# Mutating a nanobody against an SCP2 domain-containing protein

The target was an SCP2 domain-containing protein, or possibly a single domain of it. Its site combined a largely hydrophobic helical surface with a neighbouring strand and loop.

Target sequence: MSLENVKEQMTQMLGELEALNATVKFDCKEDGIIFLDATQEPAQLSEEDDFADCTIRISTKNLEKLIAGKLDPMLAYTMGKLKIKGSMGTALKLTNLLN

Starting nanobody (VHH): EVQLLESGGGLVQPGGSLRLSCAASGFISKNSALSWVRQAPGKGPEWVSGISMLNGSIYYADSVQGRFTISRDNSKNTLYLQMNSLRAEDTAVYYCARYEFDPSREGNYGPTIDSRGQGTLVTVSS

Co-folded model of the target and the binder:
Amino acid sequence: MSLENVKEQMTQMLGELEALNATVKFDCKEDGIIFLDATQEPAQLSEEDDFADCTIRISTKNLEKLIAGKLDPMLAYTMGKLKIKGSMGTALKLTNLLN
Amino acid sequence: EVQLLESGGGLVQPGGSLRLSCAASGFISKNSALSWVRQAPGKGPEWVSGISMLNGSIYYADSVQGRFTISRDNSKNTLYLQMNSLRAEDTAVYYCARYEFDPSREGNYGPTIDSRGQGTLVTVSS
Repeated sequence: MSLENVKEQMTQMLGELEALNATVKFDCKEDGIIFLDATQEPAQLSEEDDFADCTIRISTKNLEKLIAGKLDPMLAYTMGKLKIKGSMGTALKLTNLLN
Repeated sequence: EVQLLESGGGLVQPGGSLRLSCAASGFISKNSALSWVRQAPGKGPEWVSGISMLNGSIYYADSVQGRFTISRDNSKNTLYLQMNSLRAEDTAVYYCARYEFDPSREGNYGPTIDSRGQGTLVTVSS
């Protein structure tokens, strides 16, 4: 399972993610970073380690589950499978969009 | 403030069953997760199962999948854990826990539990 596969899956969801209207950085630890800029139309993905409204630290495997709808973000947070720095409101919006 | 009170623990033989209850006082918002966490003697806490109040999603730890069932009675503001096929390694103090996403907060990789009860002891022994 690779970060590039996850990026490809997220690219297919960019239309839905535009509603987030924020920046989110997915910190996949050793595998690298996916930076989502959902403040633009179209929303864009990059690998830049820039400031984001919300940073989500999560394994690549769990991120893939999250975007596939196989892992609820709120439960993943309580399980410790993801950690959040920055805007909790942005994290909540993401939770709502993935449902 | 939400307060949580666990009950239903006790002594049970291997292979037996118990149902734990968690009575909640106060309002539980749709932005909350409710979970069961257990702590065995001399060990750290282990997340067992949880339910999202937003969409009703349910998740189980691998160690209990197929044996435990989490459920909620909305009319009584009560969370349940039905535990079947109990094993000695299920012996622990079981806690009910709650976390609420608050959009006004800033995260700092901090704690994932806002409140929990005092726990109820489950002992699985011959």

Every structure and binding outcome here was predicted by computation, and none was measured. Numbering is sequential along each chain, not by an antibody scheme, and residues belong to the nanobody unless marked as the target's.

In the starting model, CDR2 lay against target Leu71, Asp72, Met74 and Leu75. CDR3 covered target Tyr77 and Thr78 and made backbone hydrogen bonds with target Ile84, Gly86 and Met88. Each mutant was built on, and compared with, the working design, meaning the best one so far.

## F101Y, R105G, E106D and G107A

This mutant was predicted to bind far less strongly and was discarded. Phe101 had rested against target Met74, Tyr77, Ile84 and Met88, while the other three residues followed the target's Gly86 to Met88 stretch. The mutant could not be placed reliably, so no single mutation could be blamed.

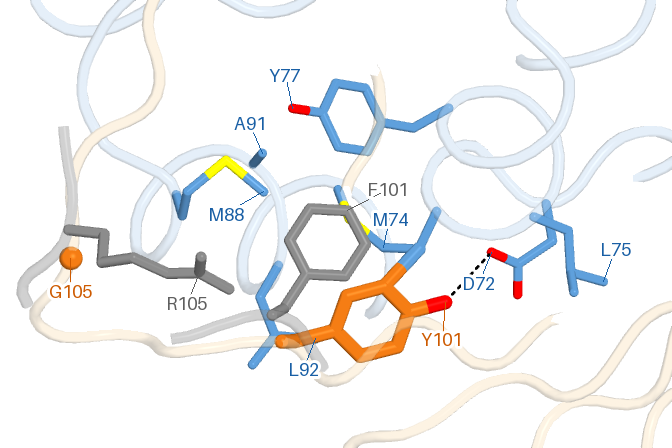
F101Y and R105G are shown with old side chains in gray, new ones in orange, and target residues including Met74, Tyr77 and Met88 in blue. The close-ups each come from a single predicted structure, whose polar contacts are dashed; only those that persist from model to model count as bonds in the text.

## D102F and T112W

According to the prediction, this pair bound far worse than the working design. Asp102 had only grazed target Met88, but Thr112 had touched target Tyr77 and hydrogen-bonded to the backbone of target Thr78. Tryptophan may have been too bulky there, though no dependable complex emerged to show it.

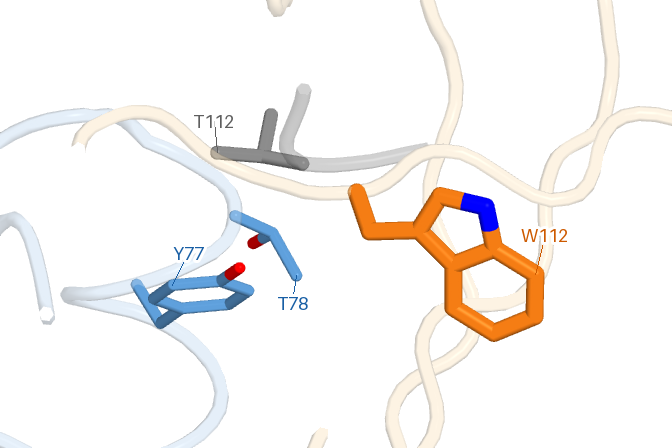
T112W is shown beside target Tyr77 and Thr78.

## P111I

The binder bearing P111I was predicted to engage the target more tightly, and it became the working design. Proline's backbone hydrogen bond to target Tyr77 gave way to isoleucine packing against that ring, while the Gly110 backbone took over the bond. Trp47 gained a hydrogen bond to target Thr78, and Tyr99 lost its contacts with target Tyr77. The benefit may have come from this wider rearrangement as much as from isoleucine itself.

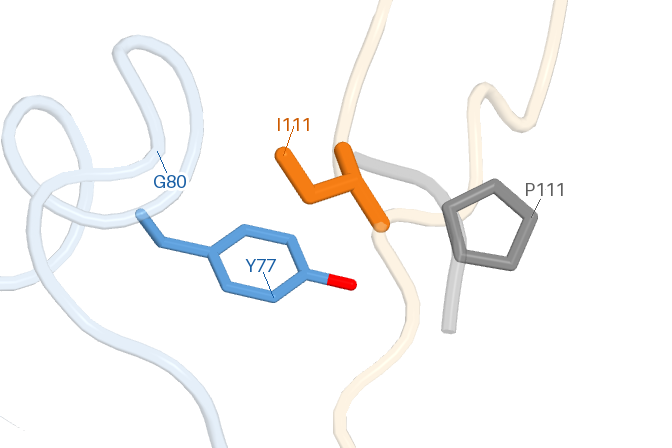
P111I is shown with target Tyr77 and Gly80.

## I58T, F101M, N108S and Y109F

In terms of predicted binding, this set was a large step backward, with no trustworthy placement on the target. Ile58 had been peripheral, but Phe101 had occupied a hydrophobic patch, and Asn108 and Tyr109 had paired with the backbone of target Ile84. Disturbing both regions together may have been too much.

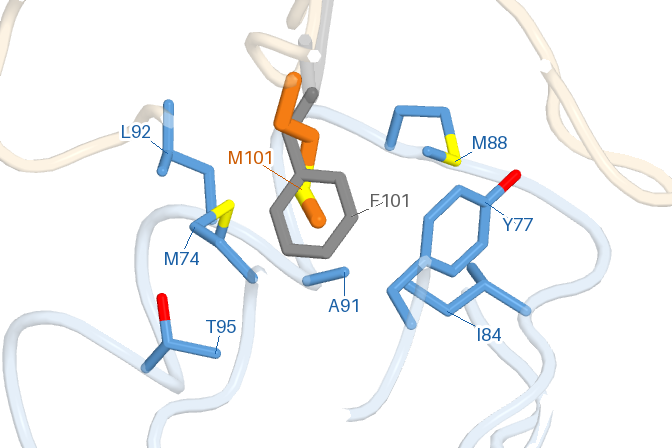
F101M is shown among target Met74, Tyr77, Ile84, Met88 and Leu92.

## S32G

The S32G mutant was expected to bind less strongly and was dropped. Serine and glycine alike only brushed target Met74, yet hydrogen bonds from Trp47 to target Thr78 and from Asn55 to target Asn99 disappeared, as did Ala33's packing on target Met74. Glycine's flexibility may have loosened CDR1 and its neighbours.

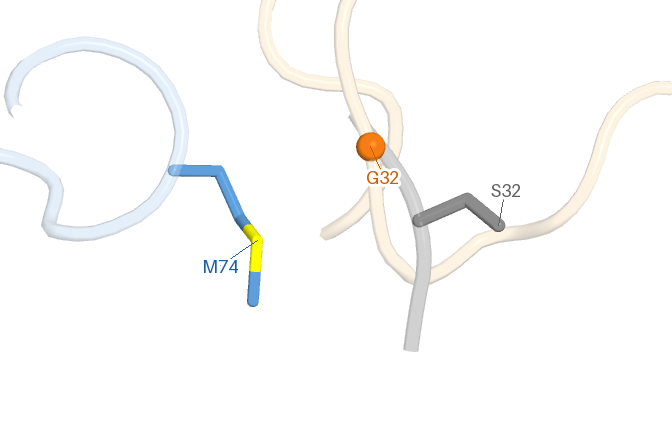
S32G is shown next to target Met74.

## P103L and G110W

The prediction had this mutant binding far worse than the working design, without a reliable bound structure. Pro103 had lightly touched target Gly89 and Leu92, and the Gly110 backbone had bonded to target Tyr77. Proline and glycine both influence loop shape, so replacing them with larger residues may have distorted CDR3.

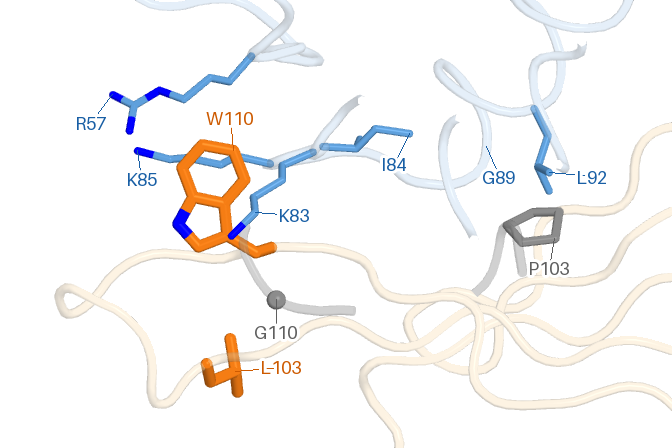
G110W and P103L are shown with target Arg57, Lys83, Gly89 and Leu92.

## G50W and L54T

The binder bearing these mutations engaged the target far less tightly in the prediction, and its position was uncertain. Gly50 had sat just within reach of target Leu75, and Leu54 had leaned on target Asn99. Crowding by tryptophan was a plausible cause, but it was not tested alone.

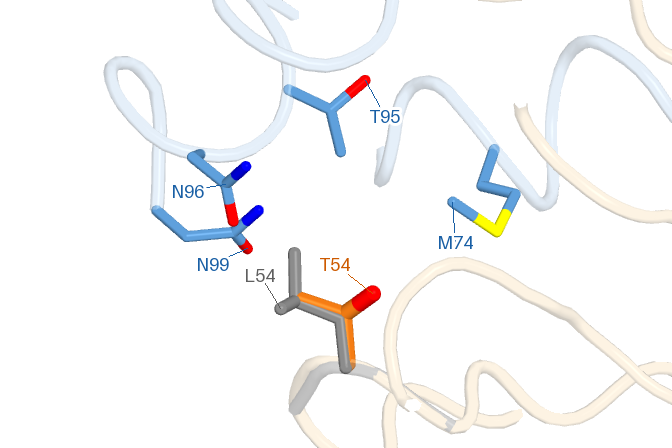
L54T is overlaid on the earlier design's pose near target Met74, Thr95 and Asn99.

## G107V

For computed binding, G107V was an improvement, and it was carried forward. Valine kept glycine's backbone hydrogen bond with target Gly86 and added packing against target Ile84 and Met88. A compact hydrophobic side chain probably filled space that glycine could not. Elsewhere, Tyr59 gained a hydrogen bond to the backbone of target Leu71, while Phe101 lost its packing on target Ile84 and Ala91.

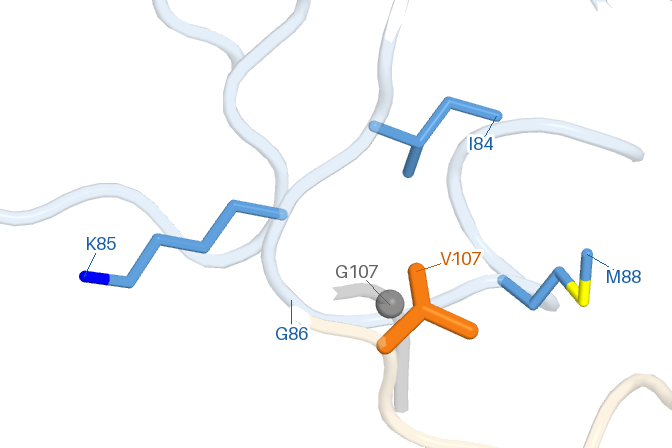
G107V is shown with target Ile84, Gly86 and Met88.

## E106Q and G110E

This mutant was predicted to bind more strongly, and both mutations were kept. Gln106 retained glutamate's contact with target Gly86 and also reached target Ser87, hydrogen-bonding to its backbone. Unlike a carboxylate, an amide can donate hydrogen bonds, which may have suited this loop. Glu110 lost glycine's backbone bond to target Tyr77, but Tyr99 regained packing on that ring and Ile111 met target Lys83. Neither mutation could be credited separately.

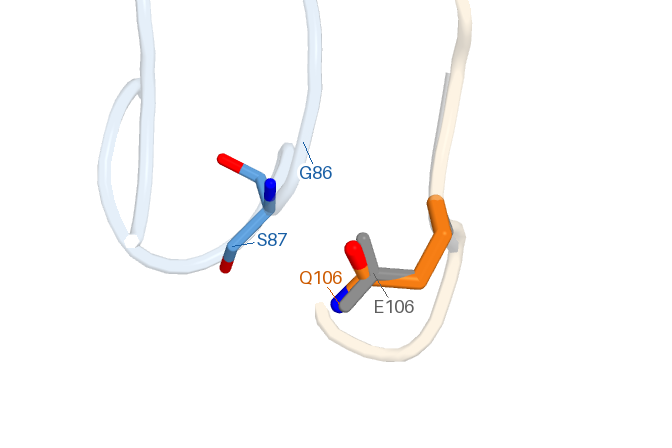
E106Q is shown beside target Gly86 and Ser87.

## A33T, S52T, Q106M and I111L

According to the prediction, this mutant bound far worse than the working design and found no convincing position. Ala33 and Ser52 had skimmed target Met74 and Leu75, Gln106 had bonded to target Ser87, and Ile111 had touched target Tyr77 and Lys83. The substitutions looked modest, and the contacts did not explain so large a loss.

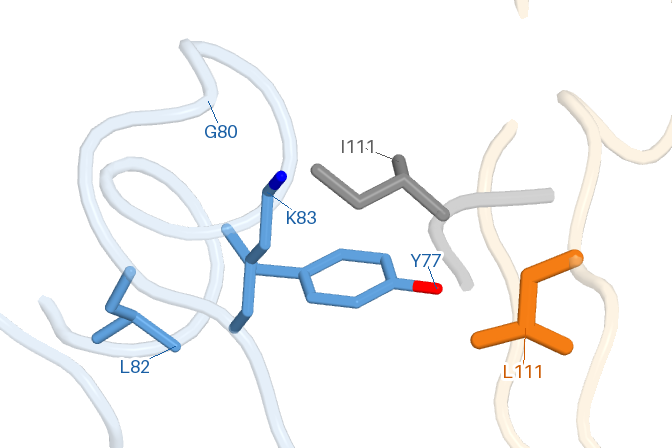
I111L is overlaid on the earlier design's pose near target Tyr77 and Lys83.

## R105A

The binder bearing R105A was predicted to engage the target about as tightly as the working design, which stayed unchanged. Alanine lost arginine's packing on target Met88 but preserved the backbone hydrogen bond to it. Phe101 and Pro103 picked up target Leu92, while Gln106 let go of target Ser87. The long, charged side chain appeared dispensable.

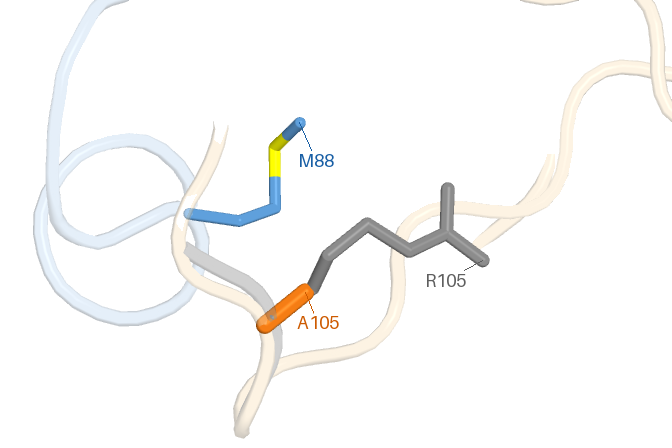
R105A is shown next to target Met88.

## S52L, S57Y, D102Q and E110I

In terms of modelled binding, this combination was a long step backward and gave no dependable complex. Ser57 had packed against target Asp72, whereas the other three residues had made only glancing contacts. Enlarging two CDR2 serines may have crowded that side of the site.

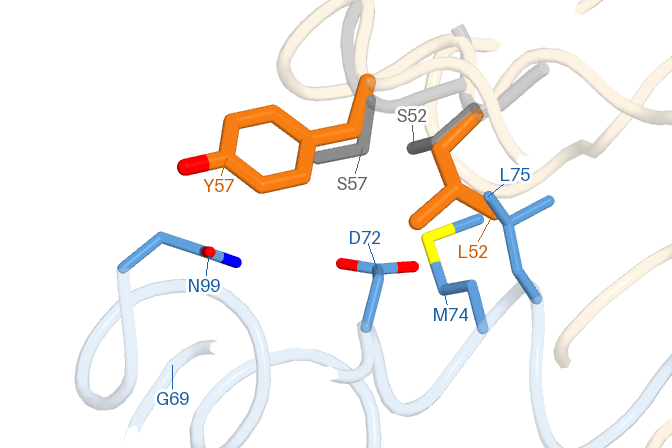
S57Y and S52L are overlaid on the earlier design's pose near target Asp72, Met74 and Leu75.

## Y109D

The Y109D mutant was computed to bind less strongly and was not kept. Tyrosine had spread across target Thr55, Arg57, Lys83, Ile84 and Lys85, and had hydrogen-bonded to that arginine. Aspartate retained only the packing on target Lys83 and the backbone bond with target Ile84. An acid might seem a natural partner for these basic residues, but covering their long side chains with a ring apparently mattered more.

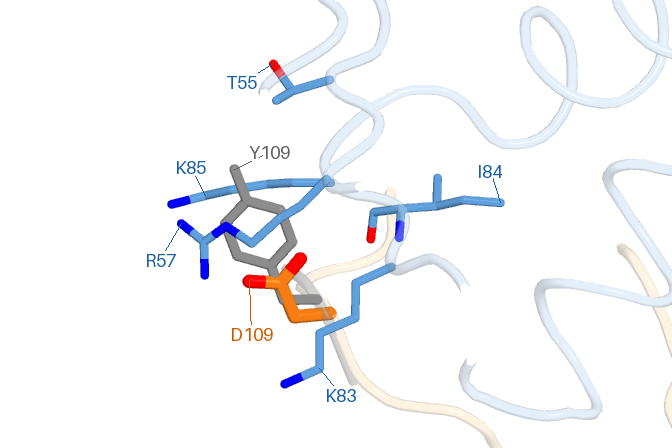
Y109D is shown with target Thr55, Arg57, Lys83, Ile84 and Lys85.

## S52K

By the prediction, S52K bound far worse than the working design. Serine had made light contact with target Asp72, Met74 and Leu75, and the mutant could not be positioned with confidence. Despite the nearby aspartate, a long, charged side chain probably fitted poorly against the two hydrophobic residues.

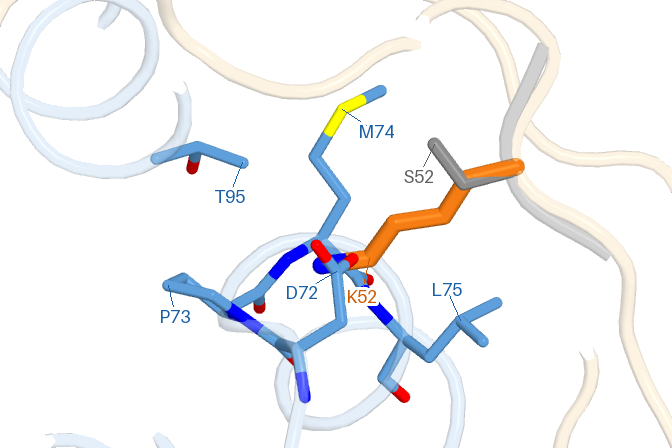
S52K is overlaid on the earlier design's pose near target Asp72, Met74 and Leu75.

## S52A, F101K, Q106Y and Y109I

The binder bearing this set was expected to engage the target far less tightly, and its placement was unresolved. Phe101 had contacted target Met74, Tyr77 and Met88, where burying lysine would likely be costly. The Tyr109 ring, Gln106 amide and Ser52 hydroxyl were also removed, leaving the cause open.

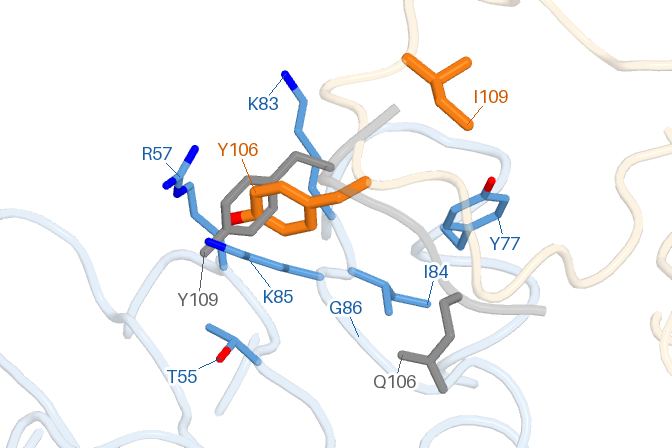
Y109I and Q106Y are overlaid on the earlier design's pose near target Arg57, Lys83, Lys85 and Gly86.

## V107H

For predicted binding, V107H was a large step backward, with no credible bound structure. Valine had nestled against target Ile84 and Met88 while bonding to the backbone of target Gly86. Histidine is larger and more polar. Together with the glycine result, this suggested a hydrophobic space of limited size.

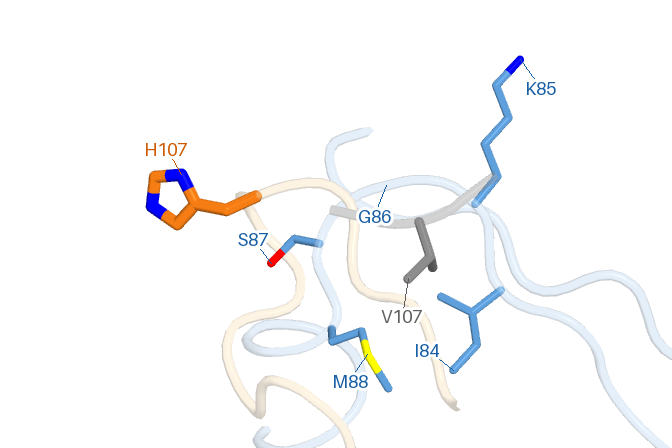
V107H is overlaid on the earlier design's pose near target Ile84, Gly86 and Met88.

## Y59M, R105A, Y109W and I111P

This mutant was predicted to bind more strongly and became the working design. Met59 gave up tyrosine's hydrogen bonds to the target backbone from Lys70 to Asp72 and settled against target Leu71, Leu75 and Met79, a plausible match for its flexible, nonpolar chain. Trp109 covered the same residues as tyrosine with a larger ring, though without the hydrogen bond to target Arg57.

Ala105 kept the backbone bond with target Met88. The restored Pro111 packed on target Tyr77 and Thr78, whereas isoleucine had touched target Tyr77 and Lys83. R105A alone had been about neutral, so the gain probably involved the other mutations, whose shares could not be separated.

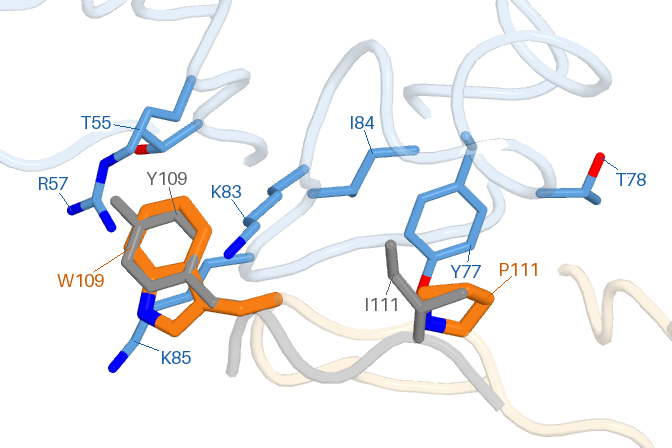
Y109W and I111P are shown with target Arg57, Tyr77, Thr78, Lys83 and Lys85.

## N31M, P103Y, Q106N and W109Y

According to the prediction, this mutant bound far worse than the working design. Met31 gained packing on target Leu92, Tyr103 on target Gly89, and Asn106 bonded to the backbone of target Ser87. Tyr109 traded contact with target Thr55 for a hydrogen bond to target Arg57. Elsewhere, Leu54 left target Thr95, and hydrogen bonds from Asn108 to target Lys85 and from Glu110 to target Tyr77 vanished. These mixed changes did not clearly account for the size of the drop.

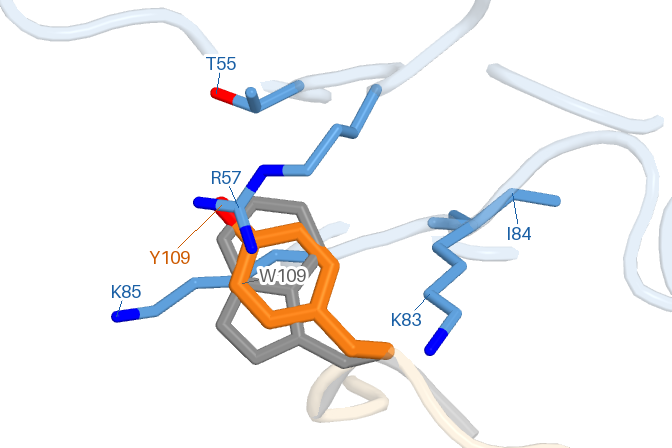
W109Y is shown with target Thr55, Arg57, Lys83, Ile84 and Lys85.

## N55Y, M59F, A105F and Q106T

The binder bearing these mutations was modelled as engaging the target far less tightly than the working design. Tyr55 lost asparagine's hydrogen bond to target Asp72, although Ser52 gained one, and Phe59 lacked methionine's contact with target Leu71. Phe105 and Thr106 kept the existing contacts. Leu54, Phe101 and Asn108 also lost interactions, so the rigid rings in CDR2 may have shifted the wider fit.

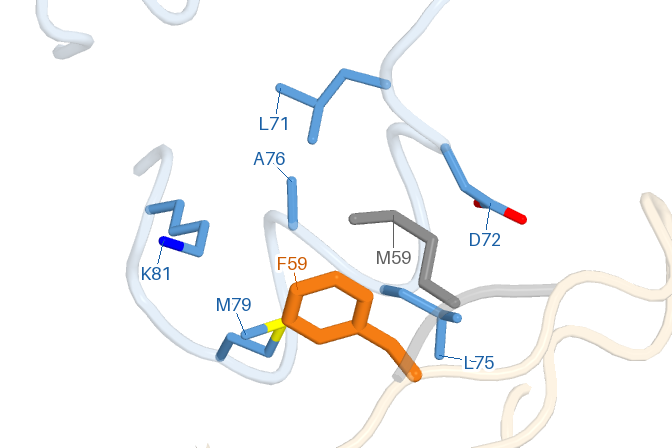
M59F is shown with target Leu71, Leu75 and Met79.

## What this target wants from a binder

The best design overall came from the Y59M, R105A, Y109W and I111P mutant, and it was predicted to bind far better than the starting nanobody. Its net mutations were Y59M, R105A, E106Q, G107V, Y109W and G110E.

Final sequence: EVQLLESGGGLVQPGGSLRLSCAASGFISKNSALSWVRQAPGKGPEWVSGISMLNGSIMYADSVQGRFTISRDNSKNTLYLQMNSLRAEDTAVYYCARYEFDPSAQVNWEPTIDSRGQGTLVTVSS

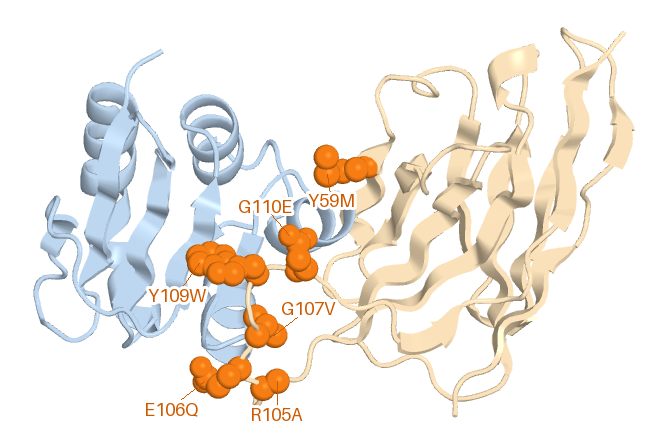
The final complex is shown with the target in pale blue, the binder in pale orange, and side chains that differ from the start as orange spheres.

The predictions favored a CDR3 whose backbone, at positions 103, 105, 107 and 109, hydrogen-bonded to target Gly89, Met88, Gly86 and Ile84, respectively. Along that stretch they favored a compact hydrophobic residue at 107 and a broad aromatic ring at 109, while alanine sufficed at 105. Gln106 and Glu110 were favored as a pair, and in the final model Glu110 formed a salt bridge with target Lys83.

On the helical surface, the favored design placed nonpolar side chains at 59, against target Leu71, Leu75 and Met79, and at 101, where phenylalanine met target Met74, Thr78, Met88 and Leu92. Isoleucine or proline at 111 covered target Tyr77, depending on the surrounding sequence. Trp47 contacted target Thr78 and Met79, and small polar residues remained at 52, 55 and 57 near target Asp72.

The predictions most directly disfavored glycine at 32, lysine at 52, histidine at 107 and aspartate at 109. Replacing Phe101 or adding bulky rings at 50, 55, 57, 110 or 112 also accompanied large predicted losses, but only alongside other mutations, so those cautions were less certain.